The target is the YbjN domain-containing protein from Dietzia.

Target sequence: MHNSAAQGDFDPYAAYRPTDPEDFAAAVDDALQLYYGHRIEPNEDGGYPIQIGTGGMVVTPRPEGVLSIVSFVVSGMENPPAAAPVVNQLNDRTTFARFQILDDLVVASCDAPALPFVPQHLYTLINTVGHALDIAGPELTAVAGGRTILDILQTSD

Starting minibinder: GERLRVEVRGGIVEFEVEFPADSRKERLAGAREIVRRIVENLDEIYRNARTLEERIIDVRTGELLNRFSLEVEPEEVREGMALALSSLLIALLV

Co-folded model of the target and the binder:
């Protein structure tokens, strides 16, 4: 079986020039496969679910040549208004990721232009957004209550 | 109205959401309910899960709008659930 990402000298710092949306999606698929060492199967809508740090995100190569990253930070906040100052501070302090209160939820998102496509930019976005999630979760739950993904998934001993 | 089903059967954890409208308010309510149902079933999930399945279905047509599927070893269940839950909640928000 040929692994197209493993053919020849792949350079994550090179700029790739996809000719159409399918070509762009294929370039992102190859870049993710190389970075993680295995193929990530996209969802039906073309999003790539990625585990990072204490949570997860979905990375979607959109047809207009934009990388869309969305992650779920906190749910079930008992006091969502208390989160607003923290969200404002997080947005002031973080690169790429923006945080948004949606009812009793907080989400993080990033939209970045990716034409030409440079695989290293994708990896940097994934890691930077992932790091921001790890900072944000504890800060938000401390003031507003609720649970991060990992908090939800804890079981009692 | 919205329908949400969480089942654990024969090692399969299944999340099925019927999506009746484009209302963001209803989608957010669905996200909250999913979290509640997962918490209620966590012990069973951690004991028995081998496959994580998610389906979002158009209530009007019965068509599959989104799907996630992941096979997990017992030691991977927590990590797999984090990914599955993130994927499902994000799909409801977008």
């Amino acid at each position: 079986m040929h692994n197209s990402a493993a053919q020849g000298d792949f350079d994550p710092y090179a700029a790739y020039r996809p000719t159409d949306p399918e070509d762009f999606a294929a370039a992102v698929d190859d870049a993710l496969q190389l970075y993680y060492g295995h193929r990530i199967e996209p969802n039906e809508d073309g999003g790539y679910p990625i585990q990072i740090g204490t949570g997860g995100m979905v990375v979607t190569p959109r047809p207009e040549g934009v990388l869309s990253i969305v992650s779920f930070v906190v749910s079930g906040m008992e006091n969502p208004p208390a989160a607003a100052p923290v969200v404002n501070q997080l947005n002031d302090r973080t690169t790429f990721a923006r945080f948004q209160i949606l009812d009793d939820l907080v989400v993080a998102s990033c939209d970045a232009p990716a034409l030409p496509f440079v695989p290293q930019h994708l990896y940097t976005l994934i890691n930077t957004v992932g790091h921001a999630l790890d900072i944000a979760g504890p800060e938000l739950t401390a003031v507003a209550g609720g649970r991060t993904i990992l908090d939800i998934l804890q079981t009692s001993d | 109205g919205e329908r949400l089903r969480v089942e654990v059967r024969g090692g399969i954890v299944e999340f099925e959401v019927e999506f009746p409208a484009d209302s963001r308010k209803e989608r957010l309510a669905g996200a909250r309910e999913i979290v509640r149902r997962i918490v209620e079933n966590l012990d069973e999930i951690y004991r028995n899960a081998r496959t994580l399945e998610e389906r979002i279905i158009d209530v009007r047509t019965g068509e599959l709008l989104n799907r996630f599927s992941l096979e997990v070893e017992p030691e991977e269940v927590r990590e797999g659930m984090a990914l599955a839950l993130s994927s499902l909640l994000i799909a409801l928000l977008v």

Nothing here rests on measurement: every structure and every effect on binding is a prediction.

The first mutant, L28R/E79K/L93V, is expected to enhance affinity greatly over the starting binder. In the binder's first helix, L28 lay against target L102, D103 and L105. Arginine keeps the latter two contacts and adds a salt bridge to D103, plausibly because its aliphatic stem and charged tip suit a patch that is both greasy and acidic. In the second helix, K79 only grazes target Q51, where glutamate had packed, while V93 retains contact with target F72 and L105. Binder S86 also gains a hydrogen bond to the backbone of target G56. No single swap can be credited, and this mutant becomes the reference, the design on which further swaps are made and judged.

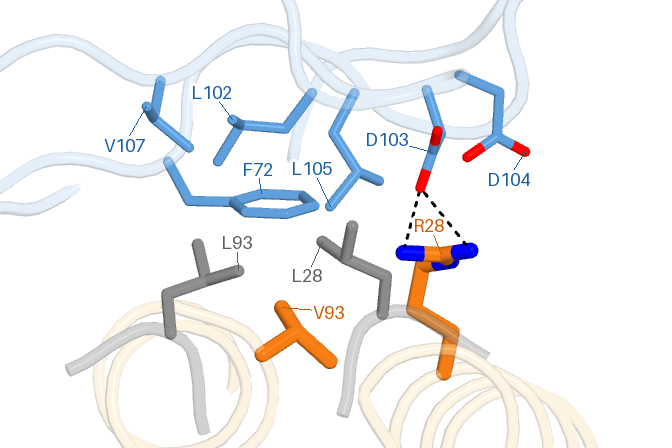
L28R and L93V near target F72, D103 and L105, with old side chains in gray, new ones in orange and target residues in blue. Each close-up shows one of several predicted models, with close polar atoms joined by dashes; some don't hold up in repeat predictions, and the text doesn't count them.

L42M/Y46F, in the first helix, is expected to reduce affinity sharply. Methionine still touches target L153 but gives up T155. Phenylalanine lacks the hydroxyl through which Y46 hydrogen-bonded to the backbone of target L153, and it makes no lasting contact. A looser hold on the target's C-terminal stretch is the likely cost, and the reference stands.

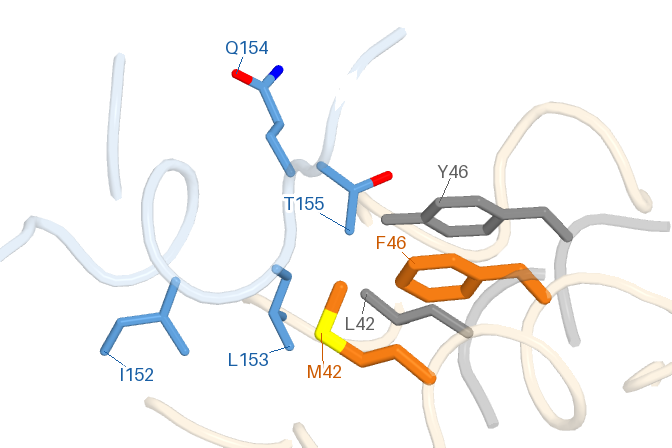
L42M and Y46F beside target I152, L153, Q154 and T155.

For D43S/L83R, a large drop in affinity is predicted. Serine removes a negative charge that sat near target D157, which ought to be harmless. Binder L83, however, rested on target P49, I50 and Q51, and arginine would bring a charge into that close packing. The mutant cannot be placed reliably on the target, so this reading draws on the old contacts alone.

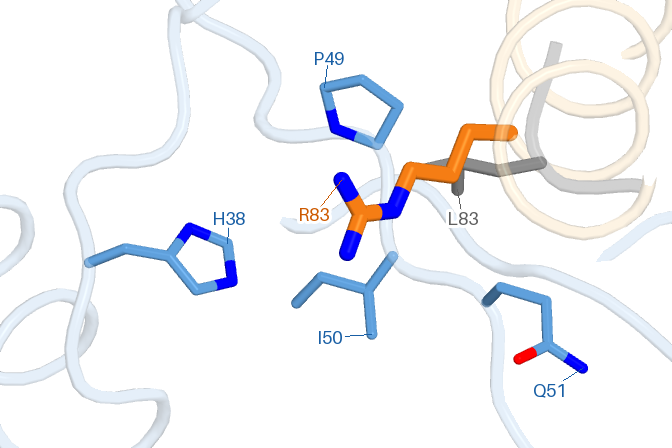
L83R with target H38, P49, I50 and Q51.

N66D/F68R/V94Y alters the binder's fourth strand and last residue, and is expected to reduce affinity substantially. R68 forms a salt bridge with target D45 and a hydrogen bond with N43, while Y94 keeps valine's contacts with target V70 and V107 and adds a hydrogen bond to S109. Yet D66 puts a negative charge beside target D45, and the ring that covered target P49 is gone. The new polar bonds apparently cannot pay for the repulsion and lost packing.

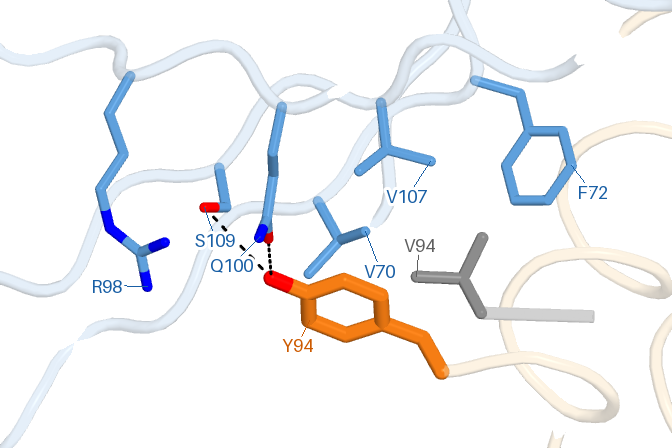
V94Y among target V70, F72, V107 and S109.

With D43A/S86E, much weaker binding is predicted. The mutant's binding geometry is uncertain, but in the reference the small S86 sits against target G56 and I149 and bonds to the glycine's backbone. A longer, charged glutamate probably does not fit there, whatever alanine gains by removing the repulsion with target D157.

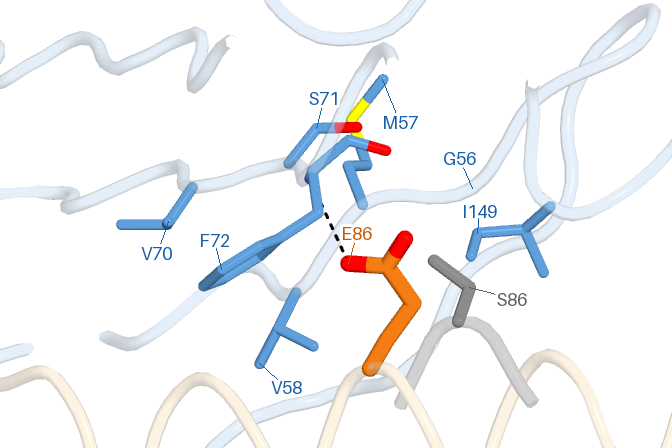
S86E near target G56, M57, V58 and I149.

The swaps R24L/L85H are expected to reduce affinity by a wide margin, and no dependable model of the complex emerges. R24, in the binder's first helix, only brushed target L102 and D103. L85, in the second, nestled against I149, I152 and L153, the hydrophobic face of a target helix. Histidine is flatter and more polar than leucine, making it the likelier source of trouble.

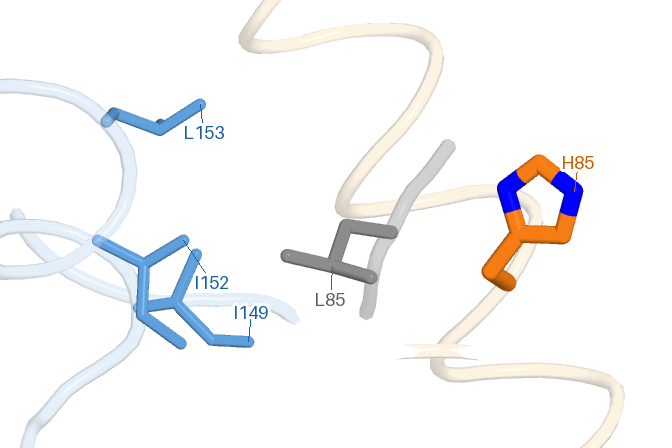
L85H facing target I149, I152 and L153.

A steep reduction in affinity is expected from R28K/Y46S/L65Y. Lysine keeps the charge that paired with target D103 but lacks arginine's broad guanidinium group. Serine offers a hydroxyl at position 46, though probably on too short a side chain to reach the backbone of target L153. Tyrosine adds bulk to the fourth strand, where L65 scarcely met target E44. With the mutant's placement in doubt, these effects cannot be separated.

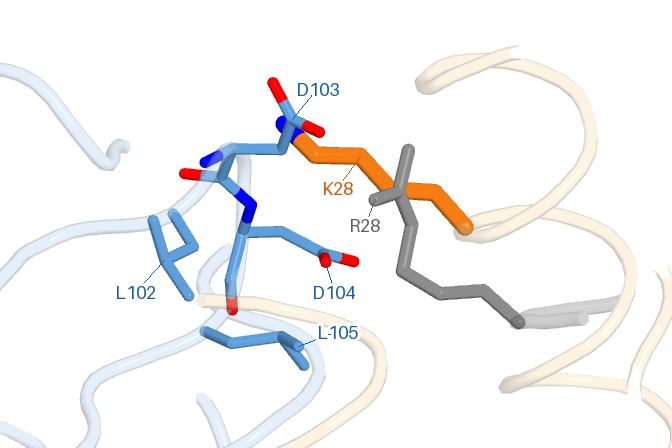
R28K near target L102, D103, D104 and L105, with the mutant overlaid on the reference pose.

R28K/L42I/L83Q is expected to reduce affinity severely and yields no trustworthy bound structure. Besides changing the partner of target D103, it puts a β-branched residue, less comfortable in a helix, where binder L42 met target L153 and T155. Glutamine is close to leucine in size, but its polar amide may be a poor substitute against target P49, I50 and Q51.

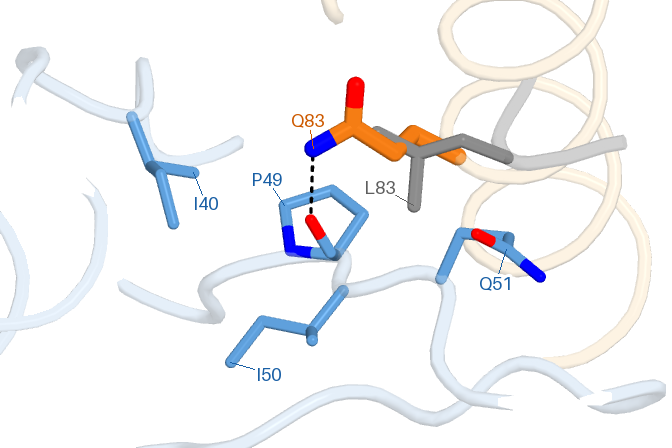
L83Q alongside target I40, P49, I50 and Q51.

For R24K/L85R, the prediction is greatly reduced affinity, with the binding mode unresolved. The lysine swap is conservative and lies at the rim of the interface. Arginine at 85, by contrast, would press a charge against target I149, I152 and L153. Together with the histidine mutant, this suggests that the target helix needs a nonpolar partner.

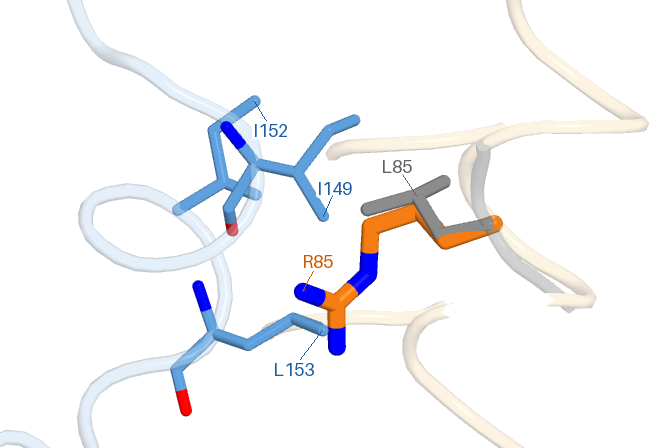
L85R and target I149, I152 and L153, with the mutant superimposed on the reference pose.

Combining the swaps R28K/N66L is expected to reduce affinity heavily. Binder N66 lay at the edge of the polar target loop formed by N43, E44 and D45, which has little to offer a leucine. Lysine may also be less able than arginine to bridge to target D103 while lying against L105. Either could matter, and the modelled complex is too uncertain to decide.

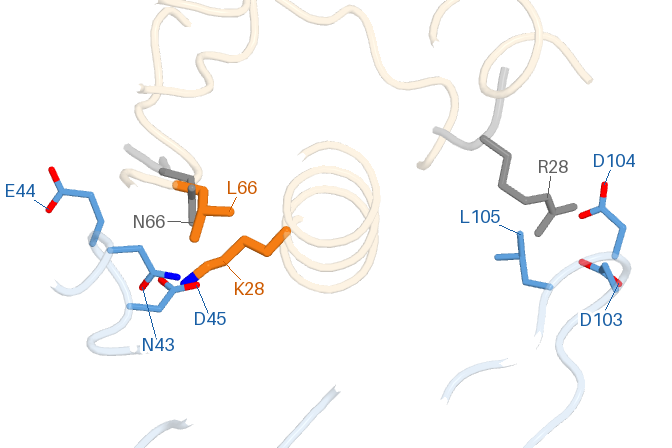
R28K and N66L, laid onto the reference pose, with target N43, E44, D45, D103, D104 and L105.

S86M/L89Q, both in the second helix, brings a large predicted loss of affinity and no convincing placement. Methionine, like glutamate before it, is much longer than serine and lacks its hydroxyl, so it probably crowds target G56 and forfeits the backbone bond. Glutamine replaces the leucine that lay against target F72, presumably leaving that ring a less suitable neighbor.

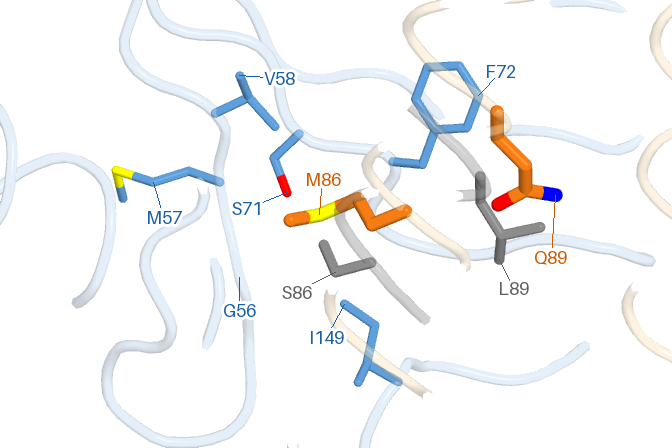
S86M and L89Q near target G56, V58, F72 and I149.

Affinity is expected to fall sharply with N66L/F68Y/V93P. In the reference, V93 touches target F72 and L105 from the end of the second helix, which proline could distort because it cannot donate a backbone hydrogen bond. Tyrosine adds a hydroxyl to the ring that rests on target P49, and leucine again faces the acidic target loop. These remain possibilities, since no reliable bound arrangement is found.

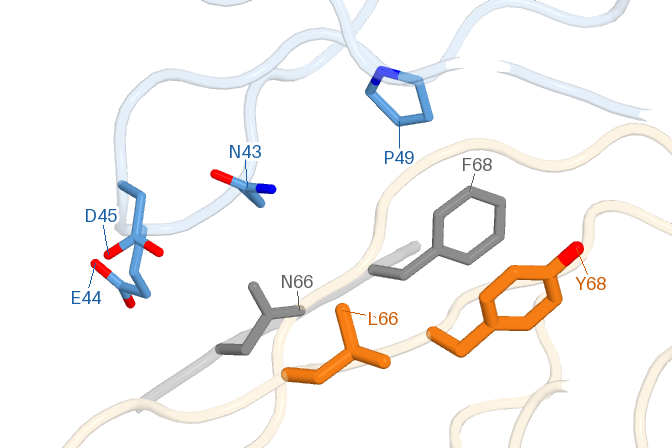
F68Y and N66L beside target N43, E44, D45 and P49, with the mutant set in the reference pose.

N66L/A82S/L83A is expected to reduce affinity greatly, leaving the binder's position unclear. Along with the leucine at 66, it adds polarity where A82 lightly touched target Q51, I149, L150 and L153, and removes most of the side chain that covered target P49, I50 and Q51. Arginine, glutamine and alanine at 83 have all accompanied large predicted losses, suggesting that both leucine's size and its hydrophobicity matter.

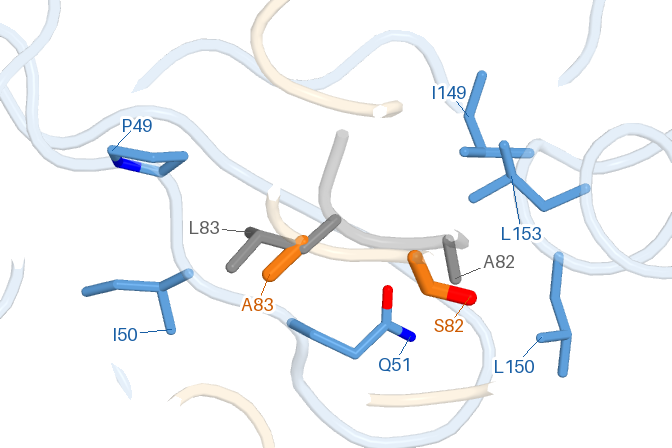
L83A and A82S with target P49, I50, Q51, I149 and L153.

E76G/A84F/S87V, all in the second helix, is expected to enhance affinity. Positions 76 and 84 make no persistent target contact before or after. Valine, like serine, only skims target P49 and V58, now with N43 as well, though its methyl groups may suit the two nonpolar neighbors better. Elsewhere, binder M81 settles against target L153, while S86 loses touch with target I149. These modest shifts do not fully explain the gain. All three swaps pass into the reference.

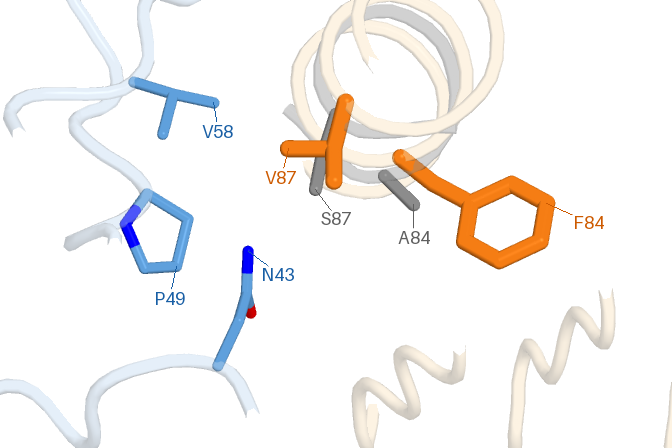
S87V and A84F shown with target N43, P49 and V58.

Enhanced affinity is expected for E2K/G10L, which becomes the reference. Neither position, one in the binder's opening loop and the other in its first strand, holds a target contact in either form. Binder R28 takes over from R32 the salt bridge to target D104, and binder L64 comes to rest on target E44. The effect is presumably indirect, perhaps because leucine steadies a strand better than glycine, but the contacts do not establish a cause.

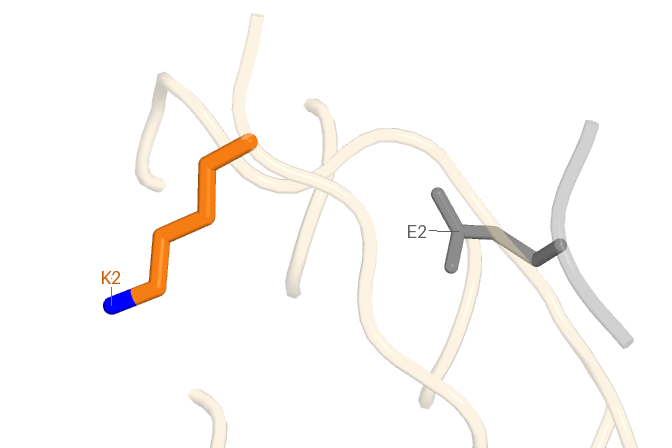
E2K, with the earlier binder overlaid on the new pose and no target residue near enough to draw.

The best design overall carries L28R/E79K/L93V, E76G/A84F/S87V and E2K/G10L. Its interface is modelled with confidence, and its predicted affinity is far above that of the starting binder.

Final sequence: GKRLRVEVRLGIVEFEVEFPADSRKERRAGAREIVRRIVENLDEIYRNARTLEERIIDVRTGELLNRFSLEVEPEGVRKGMALFLSVLLIALVV

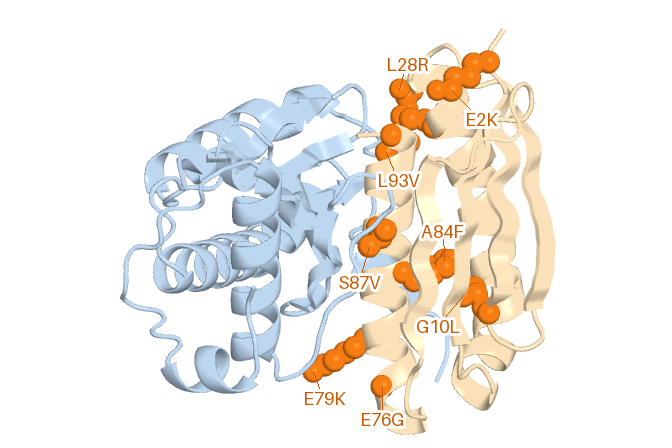
The final complex, with the target in pale blue, the binder in pale orange and side chains that differ from the start as orange spheres.

The predictions favor a binder whose second helix presents a largely aliphatic face: L83 and V87 around target P49, M81 and L85 on the target helix bearing I149, I152 and L153, L89 on target F72, and I90 on target M57, V58, V70 and S71. Binder V93 and V94 extend this surface to target L105 and V107. In its midst, position 86 is best kept small and able to hydrogen-bond to the backbone of target G56. Around it, the favored binder has L42 and a hydroxyl-bearing Y46 at target L153, a phenylalanine at 68 over target P49, and arginines facing acids: R28 at target D103 and D104, R67 at target E44 and R78 at target D157. Although no swap was tested alone, the predictions argue against polar or charged residues at binder positions 83, 85 and 89, a shortened side chain at 83 or 46, a long one at 86, proline in the second helix, and negative charge beside target D45.